Q: The target is acyl carrier protein, a small acidic protein that ferries growing acyl chains between enzymes.

Its sequence: MSRTFTLDDLKRILLEGSGAPDGADLDGDILDTEFTDIGYDSLALLETTSRVEREYGIELDESLVGDASTPRALLDAVSAHLQAQPA

The starting antibody Fv: VH: QVQLQESGPGLVKPSQTLSLTCSFSGFSLSTTGLVVGWIRQPSGKGLEWLAHIYSGGATYYNPSLKSRLTISKDTSKNQVSLKITSVTAADTAVYFCARGGGMWIVIDSWGQGTLVTVSS VL: DIQMTQSTSSLSASVGDRVTITCRASQSVHRFLNWYQQKPGKAVKLLIYWASRLQSGVPSRFSGSGSGTDYTLTISSLQQEDFATYFCQQAVSHRITFGQGTKLEIK

Here is the predicted structure of the unmutated complex.
Amino acid sequence: MSRTFTLDDLKRILLEGSGAPDGADLDGDILDTEFTDIGYDSLALLETTSRVEREYGIELDESLVGDASTPRALLDAVSAHLQAQPA
Amino acid sequence: QVQLQESGPGLVKPSQTLSLTCSFSGFSLSTTGLVVGWIRQPSGKGLEWLAHIYSGGATYYNPSLKSRLTISKDTSKNQVSLKITSVTAADTAVYFCARGGGMWIVIDSWGQGTLVTVSS
Amino acid sequence: DIQMTQSTSSLSASVGDRVTITCRASQSVHRFLNWYQQKPGKAVKLLIYWASRLQSGVPSRFSGSGSGTDYTLTISSLQQEDFATYFCQQAVSHRITFGQGTKLEIK
């Protein structure tokens, strides 16, 4: 498993778990767009984070997931977790 | 210090439009990931969510009331407004403005509420 | 929509008692469940978020637990100021629903 988590990884995982929302352009500038504005709901985010946990062999804390409202926020939270969590 | 203050008409006649304004301070809707919304409580009853608007502009409405509700924001004035059309006595309630955050909406700050009575 | 049920509408207790208030969701809310306290004449206050996280400034006698569909709020030693109405709330799909409330009264 890769120890890096990129926007391309996130896009792949979103498509595999939830598909593309109607009218969404995942190849556009989505990094700072709220997931709700892209067309993903909380259930899609739950599916996405579950797939990330499984693919990377990690357990994401609910606070890391709960605060991730944009792709950038989720990427940052997962990447920080992959670098090993301090005490 | 986060504060939210509701302002409304107090008394509205049936069939008219109820307009409410939430003025807030201590935060701005230019900050991503925030949401401001409206919750009401009829006397002696529970809380009923009405609508909310995210800092990015996305709006969500209680589906049982959706056709009658319009929520909007004015980020420069730190205000969020709600309109409810075609009011009846069932719309008599205390109306709260509240701030939340995240996709899982934790409501961390509430206004004191304003009573709106619908009566002839 | 996810219905939140607080099966007890009113609960009587004495100062010093351990009190447990329950909330059931019609489907899993994945531990994204919040608890609020409402007193007459005062703003509603957040107590517990994400099932078990204590909000800043809330006394440690308050705690939350649960998963899936079943959640509880516990007050370990009831104080005079804790007599209030308590609501659970979820927001799994942008659509916020509240439990009906549990009023905690002096026995």
């Amino acid at each position: 498993m890769s120890r890096t988590f990129t926007l391309d990884d996130l896009k792949r995982i979103l498509l595999e778990g939830s598909g593309a929302p109607d009218g969404a352009d995942l190849d556009g500038d989505i990094l700072d767009t709220e997931f709700t504005d892209i067309g993903y709901d909380s259930l899609a985010l739950l599916e996405t984070t579950s797939r990330v946990e499984r693919e990377y062999g990690i357990e994401l804390d609910e606070s890391l997931v709960g605060d991730a409202s944009t792709p950038r926020a989720l990427l940052d939270a997962v990447s920080a977790h992959l670098q090993a969590q301090p005490a | 210090q986060v504060q939210l203050q509701e302002s409304g008409p107090g008394l509205v006649k049936p069939s008219q439009t109820l307009s409410l304004t939430c003025s807030f301070s201590g935060f701005s809707l230019s900050t991503t990931g925030l949401v401001v919304g409206w919750i009401r409580q009829p006397s002696g009853k529970g809380l009923e969510w009405l609508a909310h608007i995210y800092s990015g502009g996305a709006t969500y409405y209680n589906p049982s009331l959706k056709s009658r509700l319009t929520i909007s924001k004015d980020t420069s004035k730190n205000q969020v407004s709600l309109k409810i059309t075609s009011v009846t006595a069932a719309d008599t309630a205390v109306y709260f403005c509240a701030r939340g955050g995240g996709m899982w909406i934790v409501i961390d700050s509430w206004g004191q509420g304003t009573l709106v009575t619908v009566s002839s | 929509d996810i219905q939140m049920t607080q099966s007890t509408s009113s609960l009587s207790a004495s100062v010093g008692d351990r009190v447990t208030i329950t909330c059931r969701a019609s489907q899993s809310v994945h531990r994204f469940l919040n608890w609020y306290q409402q007193k007459p004449g005062k703003a509603v206050k957040l107590l517990i978020y994400w099932a078990s996280r204590l909000q800043s400034g809330v006394p440690s006698r308050f705690s939350g637990s649960g998963s899936g569909t079943d959640y509880t709020l516990t007050i370990s030693s009831l104080q005079q100021e804790d007599f209030a109405t308590y609501f659970c709330q979820q927001a799994v799909s942008h659509r916020i629903t509240f439990g009906q409330g549990t009023k905690l009264e002096i026995k």

Where is the site?

A: It is a mostly helical surface spanning target Glu34 to Leu46 and Glu62 to Ser69. Every structure and binding effect described here is predicted by computation, not measured. HC and LC mark the antibody's heavy and light chains, each numbered sequentially. Each design is compared with the baseline, the best so far.

Q: What do HC Gly56Asn and HC Trp104Arg do together?

A: The pair is predicted to be damaging. HC Gly56 only grazes target Asp37, while HC Trp104, in CDR-H3, rests against target Ser42, Leu46 and Gly66. The variant has no reliable pose. A charge may suit that largely nonpolar patch poorly, but neither mutation can be blamed alone.

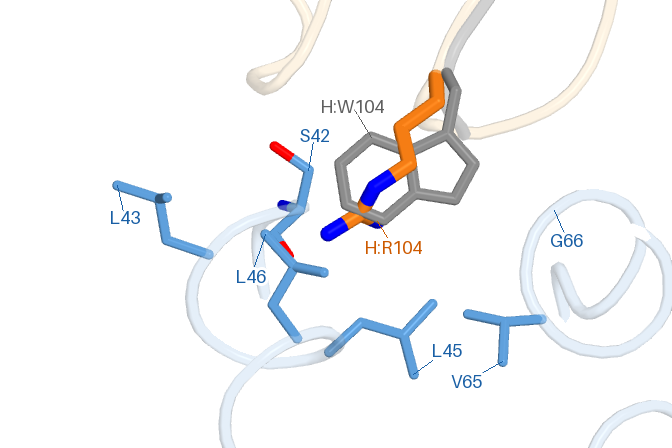
HC Trp104Arg overlaid on the earlier pose near target Ser42, Leu46 and Gly66, with the old side chain gray, the new orange and the target blue. The close-ups each come from a single predicted structure, whose polar contacts are dashed; a bond that most other predictions lack is treated as absent in the text.

Q: And HC Gly102Asp?

A: It is predicted to be damaging. This CDR-H3 glycine makes no lasting target contact and the variant's placement is uncertain, so contacts do not explain the result.

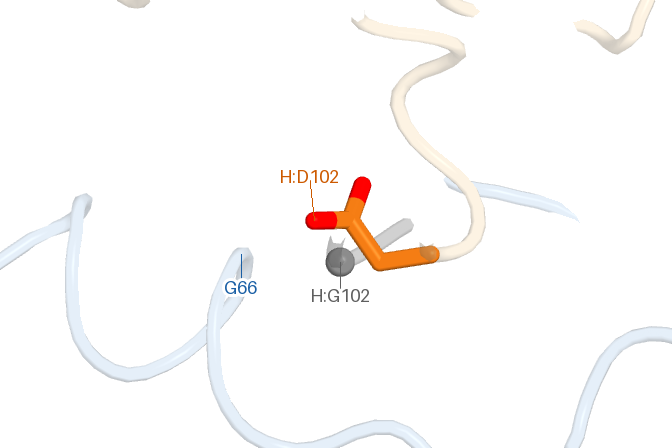
HC Gly102Asp near target Gly66.

Q: What about LC His94Gln, in CDR-L3?

A: This mutation is predicted to be advantageous and enters the baseline. Histidine lies against target Asp41, whereas glutamine touches target Thr36 and hydrogen-bonds to the target Ser42 backbone. Its flexible amide may reach a partner that the ring cannot. HC Ala58 also gains contact with target Thr36, and LC Phe32 with target Glu62.

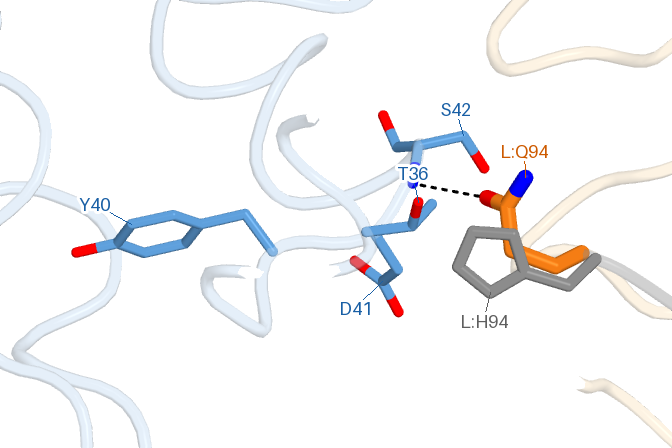
LC His94Gln beside target Thr36, Asp41 and Ser42.

Q: How does HC Trp104Gln fare?

A: It is predicted to be tolerated, about level with the baseline, which keeps tryptophan. Packing against target Ser42, Leu45, Leu46 and Gly66 gives way to a hydrogen bond with that serine, which may offset the lost surface.

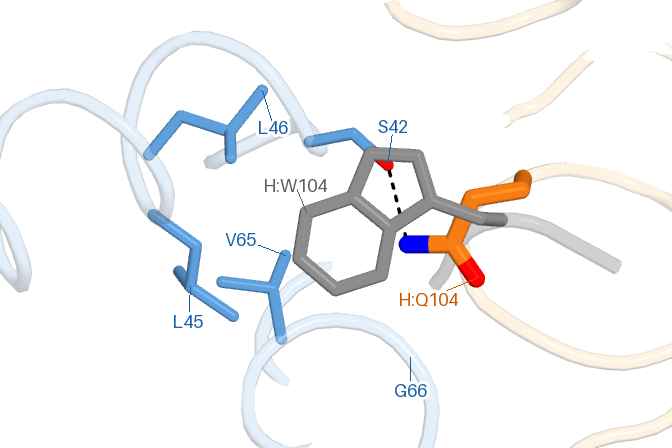
HC Trp104Gln among target Ser42, Leu45, Leu46 and Gly66.

Q: What happens with LC Trp50His?

A: The design is predicted to suffer a damaging effect. In CDR-L2, tryptophan covers target Glu62, Ser63, Gly66 and Asp67. Histidine yields no dependable pose, perhaps because its smaller ring cannot span that stretch.

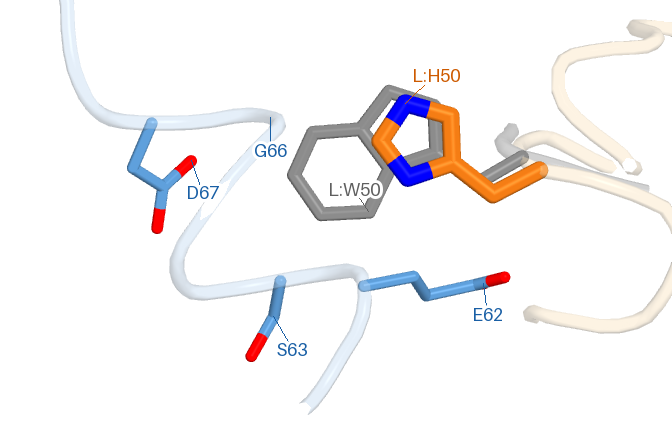
LC Trp50His facing target Glu62, Ser63, Gly66 and Asp67.

Q: And HC Tyr54Asp, in CDR-H2?

A: That is predicted to be severely damaging. Tyrosine leans on target Thr36, and the variant cannot be placed with confidence. Aspartate removes the ring and probably brings negative charge close to target Glu34 and Asp37.

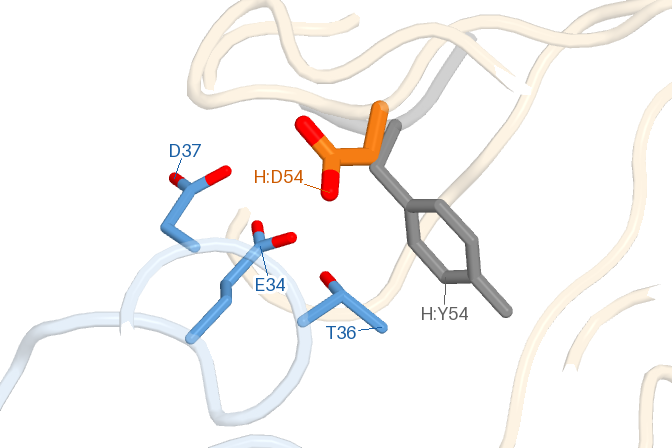
HC Tyr54Asp overlaid on the earlier pose, with target Glu34, Thr36 and Asp37.

Q: What does HC Ala58Asp do in the same loop?

A: It too is predicted to be highly damaging. Alanine sits against target Thr36, and its backbone hydrogen-bonds to target Asp37. No clear pose emerges with aspartate, whose carboxylate would plausibly crowd the spot and repel that acid.

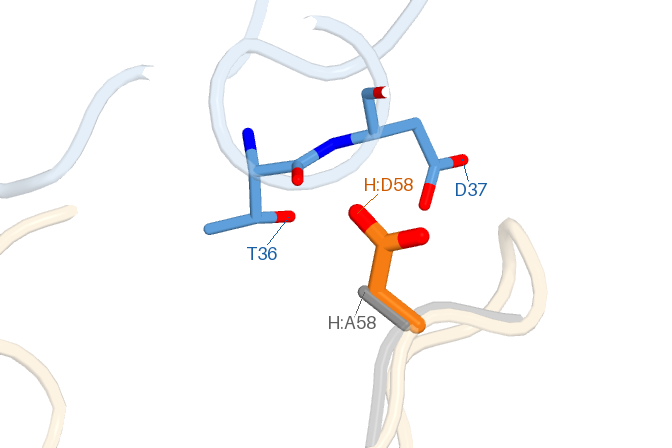
HC Ala58Asp overlaid on the earlier pose, with target Thr36 and Asp37.

Q: What about LC Arg53Asn?

A: Predicted to be strongly advantageous, it joins LC Gln94 in the baseline. This CDR-L2 arginine merely brushes target Ser63, and asparagine makes no steady contact. Elsewhere, hydrogen bonds form from HC Trp104 to the target Ser42 backbone and from the LC Val92 backbone to the same serine. LC Arg31 settles against target Glu62, while some packing is lost, including LC Val92 on target Leu43. The benefit seems indirect, perhaps a shift in how the antibody sits.

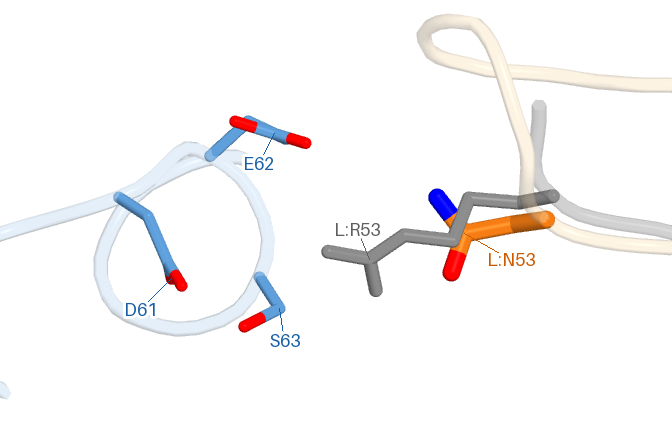
LC Arg53Asn near target Asp61, Glu62 and Ser63.

Q: How does HC Trp104Ile compare?

A: It is predicted to be very damaging. Tryptophan bonds to the target Ser42 backbone and covers target Leu45, Leu46 and Gly66, while isoleucine leaves the pose unresolved. Being hydrophobic is apparently not enough here.

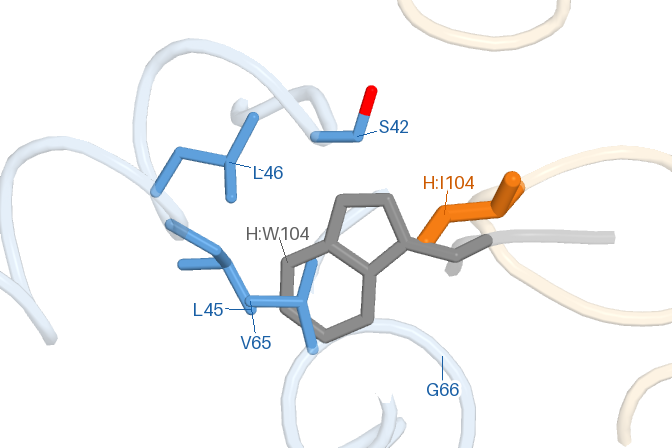
HC Trp104Ile among target Ser42, Leu45, Leu46 and Gly66.

Q: And HC Trp104Thr?

A: Threonine is also predicted to be severely damaging. It only skims target Ser42 and Gly66, and HC Ala58 and HC Tyr60 lose contact with target Thr36. Like isoleucine, it is short and branches next to the backbone. Since the longer glutamine is tolerated, reach and shape may matter more than polarity.

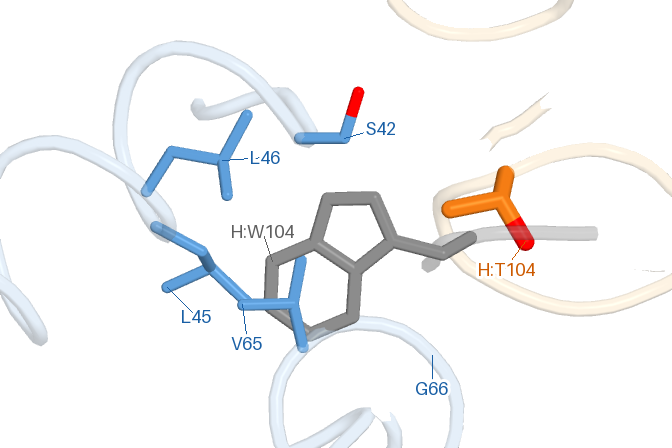
HC Trp104Thr with target Ser42, Leu45 and Gly66.

Q: What comes of LC Ser93Asp?

A: A strongly damaging effect is predicted. This CDR-L3 serine lightly touches target Ser42, and the variant has no trustworthy pose. An added carboxylate may be unwelcome so near target Asp41.

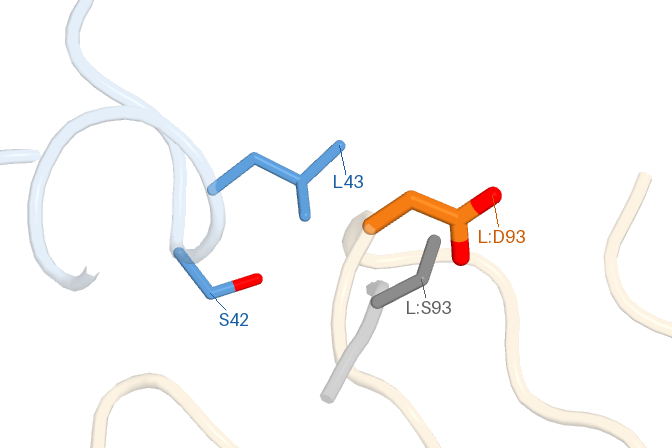
LC Ser93Asp beside target Ser42 and Leu43.

Q: What about LC Gln94Asn?

A: It is predicted to be highly damaging. Glutamine lies against target Asp41 and Ser42 and hydrogen-bonds with that serine, including its backbone. Asparagine hardly reaches either residue. The amide is the same, so being one methylene shorter is the likely problem.

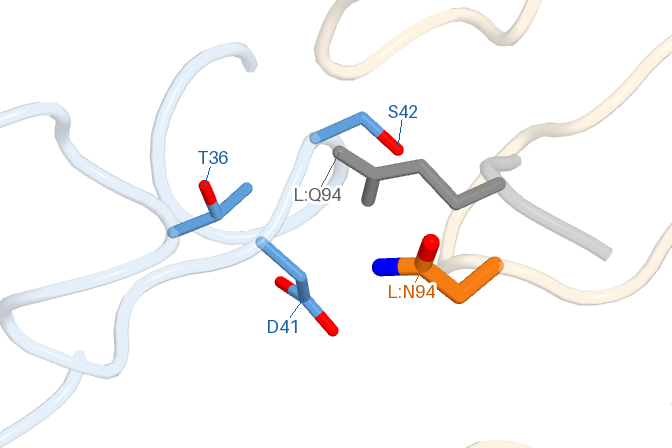
LC Gln94Asn beside target Thr36, Asp41 and Ser42.

Q: How do HC Val35Thr and HC Trp104Phe fare together?

A: The combination is predicted to be advantageous, and both enter the baseline. HC position 35, in CDR-H1, has no stable target contact before or after. Phenylalanine keeps target Ser42, Leu45 and Gly66, trades target Leu46 for Val65, and lacks tryptophan's hydrogen bond. HC Tyr60 gains target Asp41, HC Met103 gains target Ser69, and LC Phe32 gains target Gly66, though LC Gln94 loses some bonding to target Ser42. This design alone cannot divide the credit.

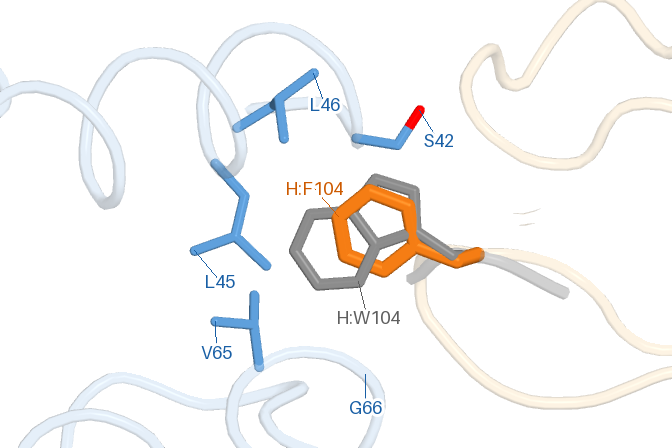
HC Trp104Phe among target Ser42, Leu45, Val65 and Gly66.

Q: And HC Phe104Trp, keeping HC Thr35?

A: The reversal is predicted to be damaging. Tryptophan regains target Leu46 and the bond to the target Ser42 backbone, but the contacts just gained by HC Tyr60, HC Met103 and LC Phe32 disappear. Phenylalanine itself is therefore favored in this background, possibly because its smaller ring lets neighboring loops settle closer.

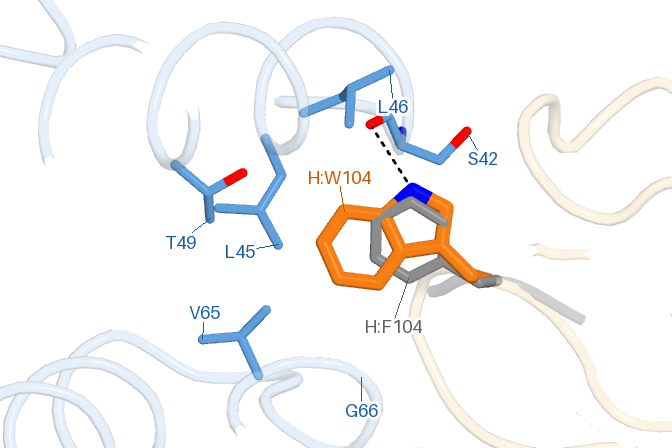
HC Phe104Trp among target Ser42, Leu45, Leu46 and Val65.

Q: What about HC Gly56Pro with LC Phe32Leu?

A: Together they are predicted to be severely damaging. HC Gly56 grazes target Asp37, and LC Phe32, in CDR-L1, lies across target Glu62 and Gly66. The variant's pose is uncertain. Proline may distort CDR-H2, or leucine may cover less than the ring does, and the effects cannot be separated.

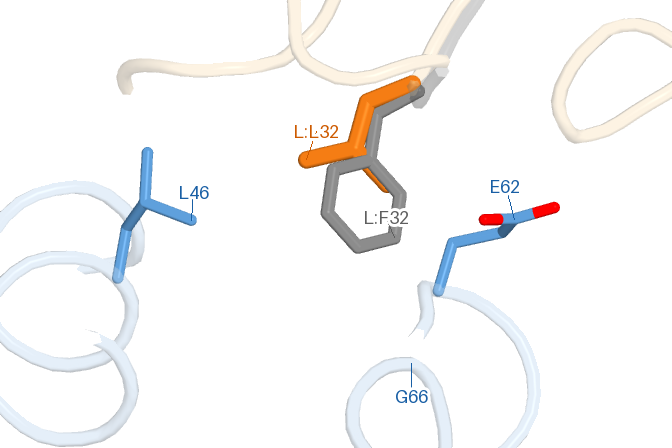
LC Phe32Leu overlaid on the earlier pose, with target Leu46, Glu62 and Gly66.

Q: What does LC Ser93Gly do?

A: It is predicted to be damaging. Serine only brushes target Ser42 and Leu43, whereas glycine's backbone hydrogen-bonds to target Ser42. However, HC Phe104 loses target Leu45, HC Tyr60 loses target Asp41, and HC Met103 loses target Ser69. A looser loop may gain a local bond at the cost of packing elsewhere.

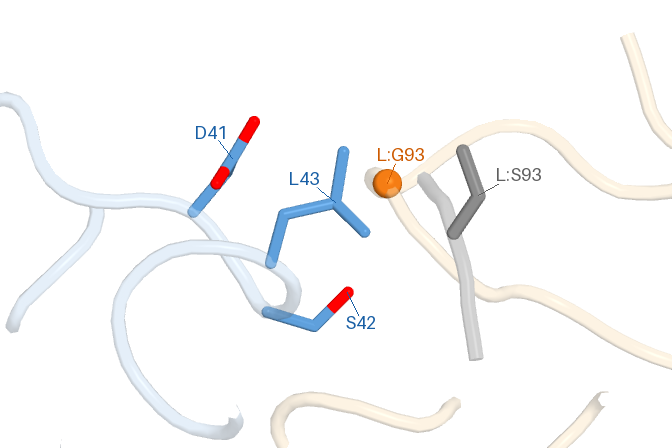
LC Ser93Gly beside target Asp41, Ser42 and Leu43.

Q: Which design is best overall?

A: The one carrying HC Val35Thr, HC Trp104Phe, LC Arg53Asn and LC His94Gln. It is predicted to be far better than the start, with a confidently modelled interface.

Its sequence: VH: QVQLQESGPGLVKPSQTLSLTCSFSGFSLSTTGLTVGWIRQPSGKGLEWLAHIYSGGATYYNPSLKSRLTISKDTSKNQVSLKITSVTAADTAVYFCARGGGMFIVIDSWGQGTLVTVSS VL: DIQMTQSTSSLSASVGDRVTITCRASQSVHRFLNWYQQKPGKAVKLLIYWASNLQSGVPSRFSGSGSGTDYTLTISSLQQEDFATYFCQQAVSQRITFGQGTKLEIK

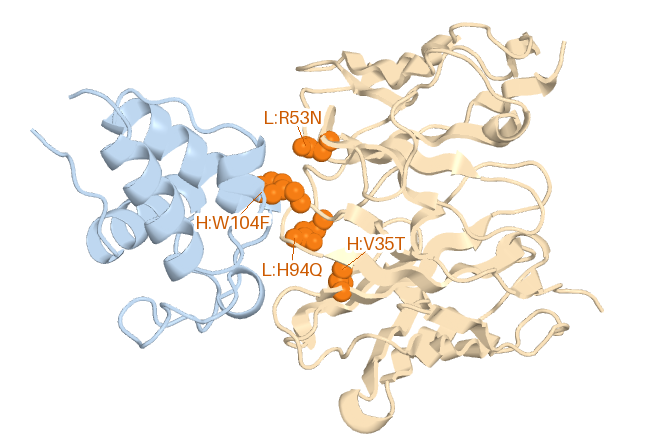
The whole final complex, with the target pale blue, the binder pale orange and side chains that differ from the start as orange spheres.

Q: What does this target want from a binder?

A: The predictions favor phenylalanine at HC 104, over target Leu45, Val65 and Gly66, with HC Met103 packed alongside. They favor glutamine at LC 94, long enough to engage target Ser42, and serine at LC 93. On one flank, aromatic HC Tyr54 and small HC Ala58 meet target Thr36. On the other, the rings of LC Trp50 and LC Phe32 cover target Gly66, and LC Arg31 forms a salt bridge with target Glu62. At LC 53, asparagine is preferred to arginine despite making no steady contact.

They disfavor aspartate at HC 54, 58 and 102 and at LC 93, short branched residues at HC 104, and smaller replacements for LC Trp50 or LC Gln94. An extra hydrogen bond does not appear worth a loss of surrounding packing.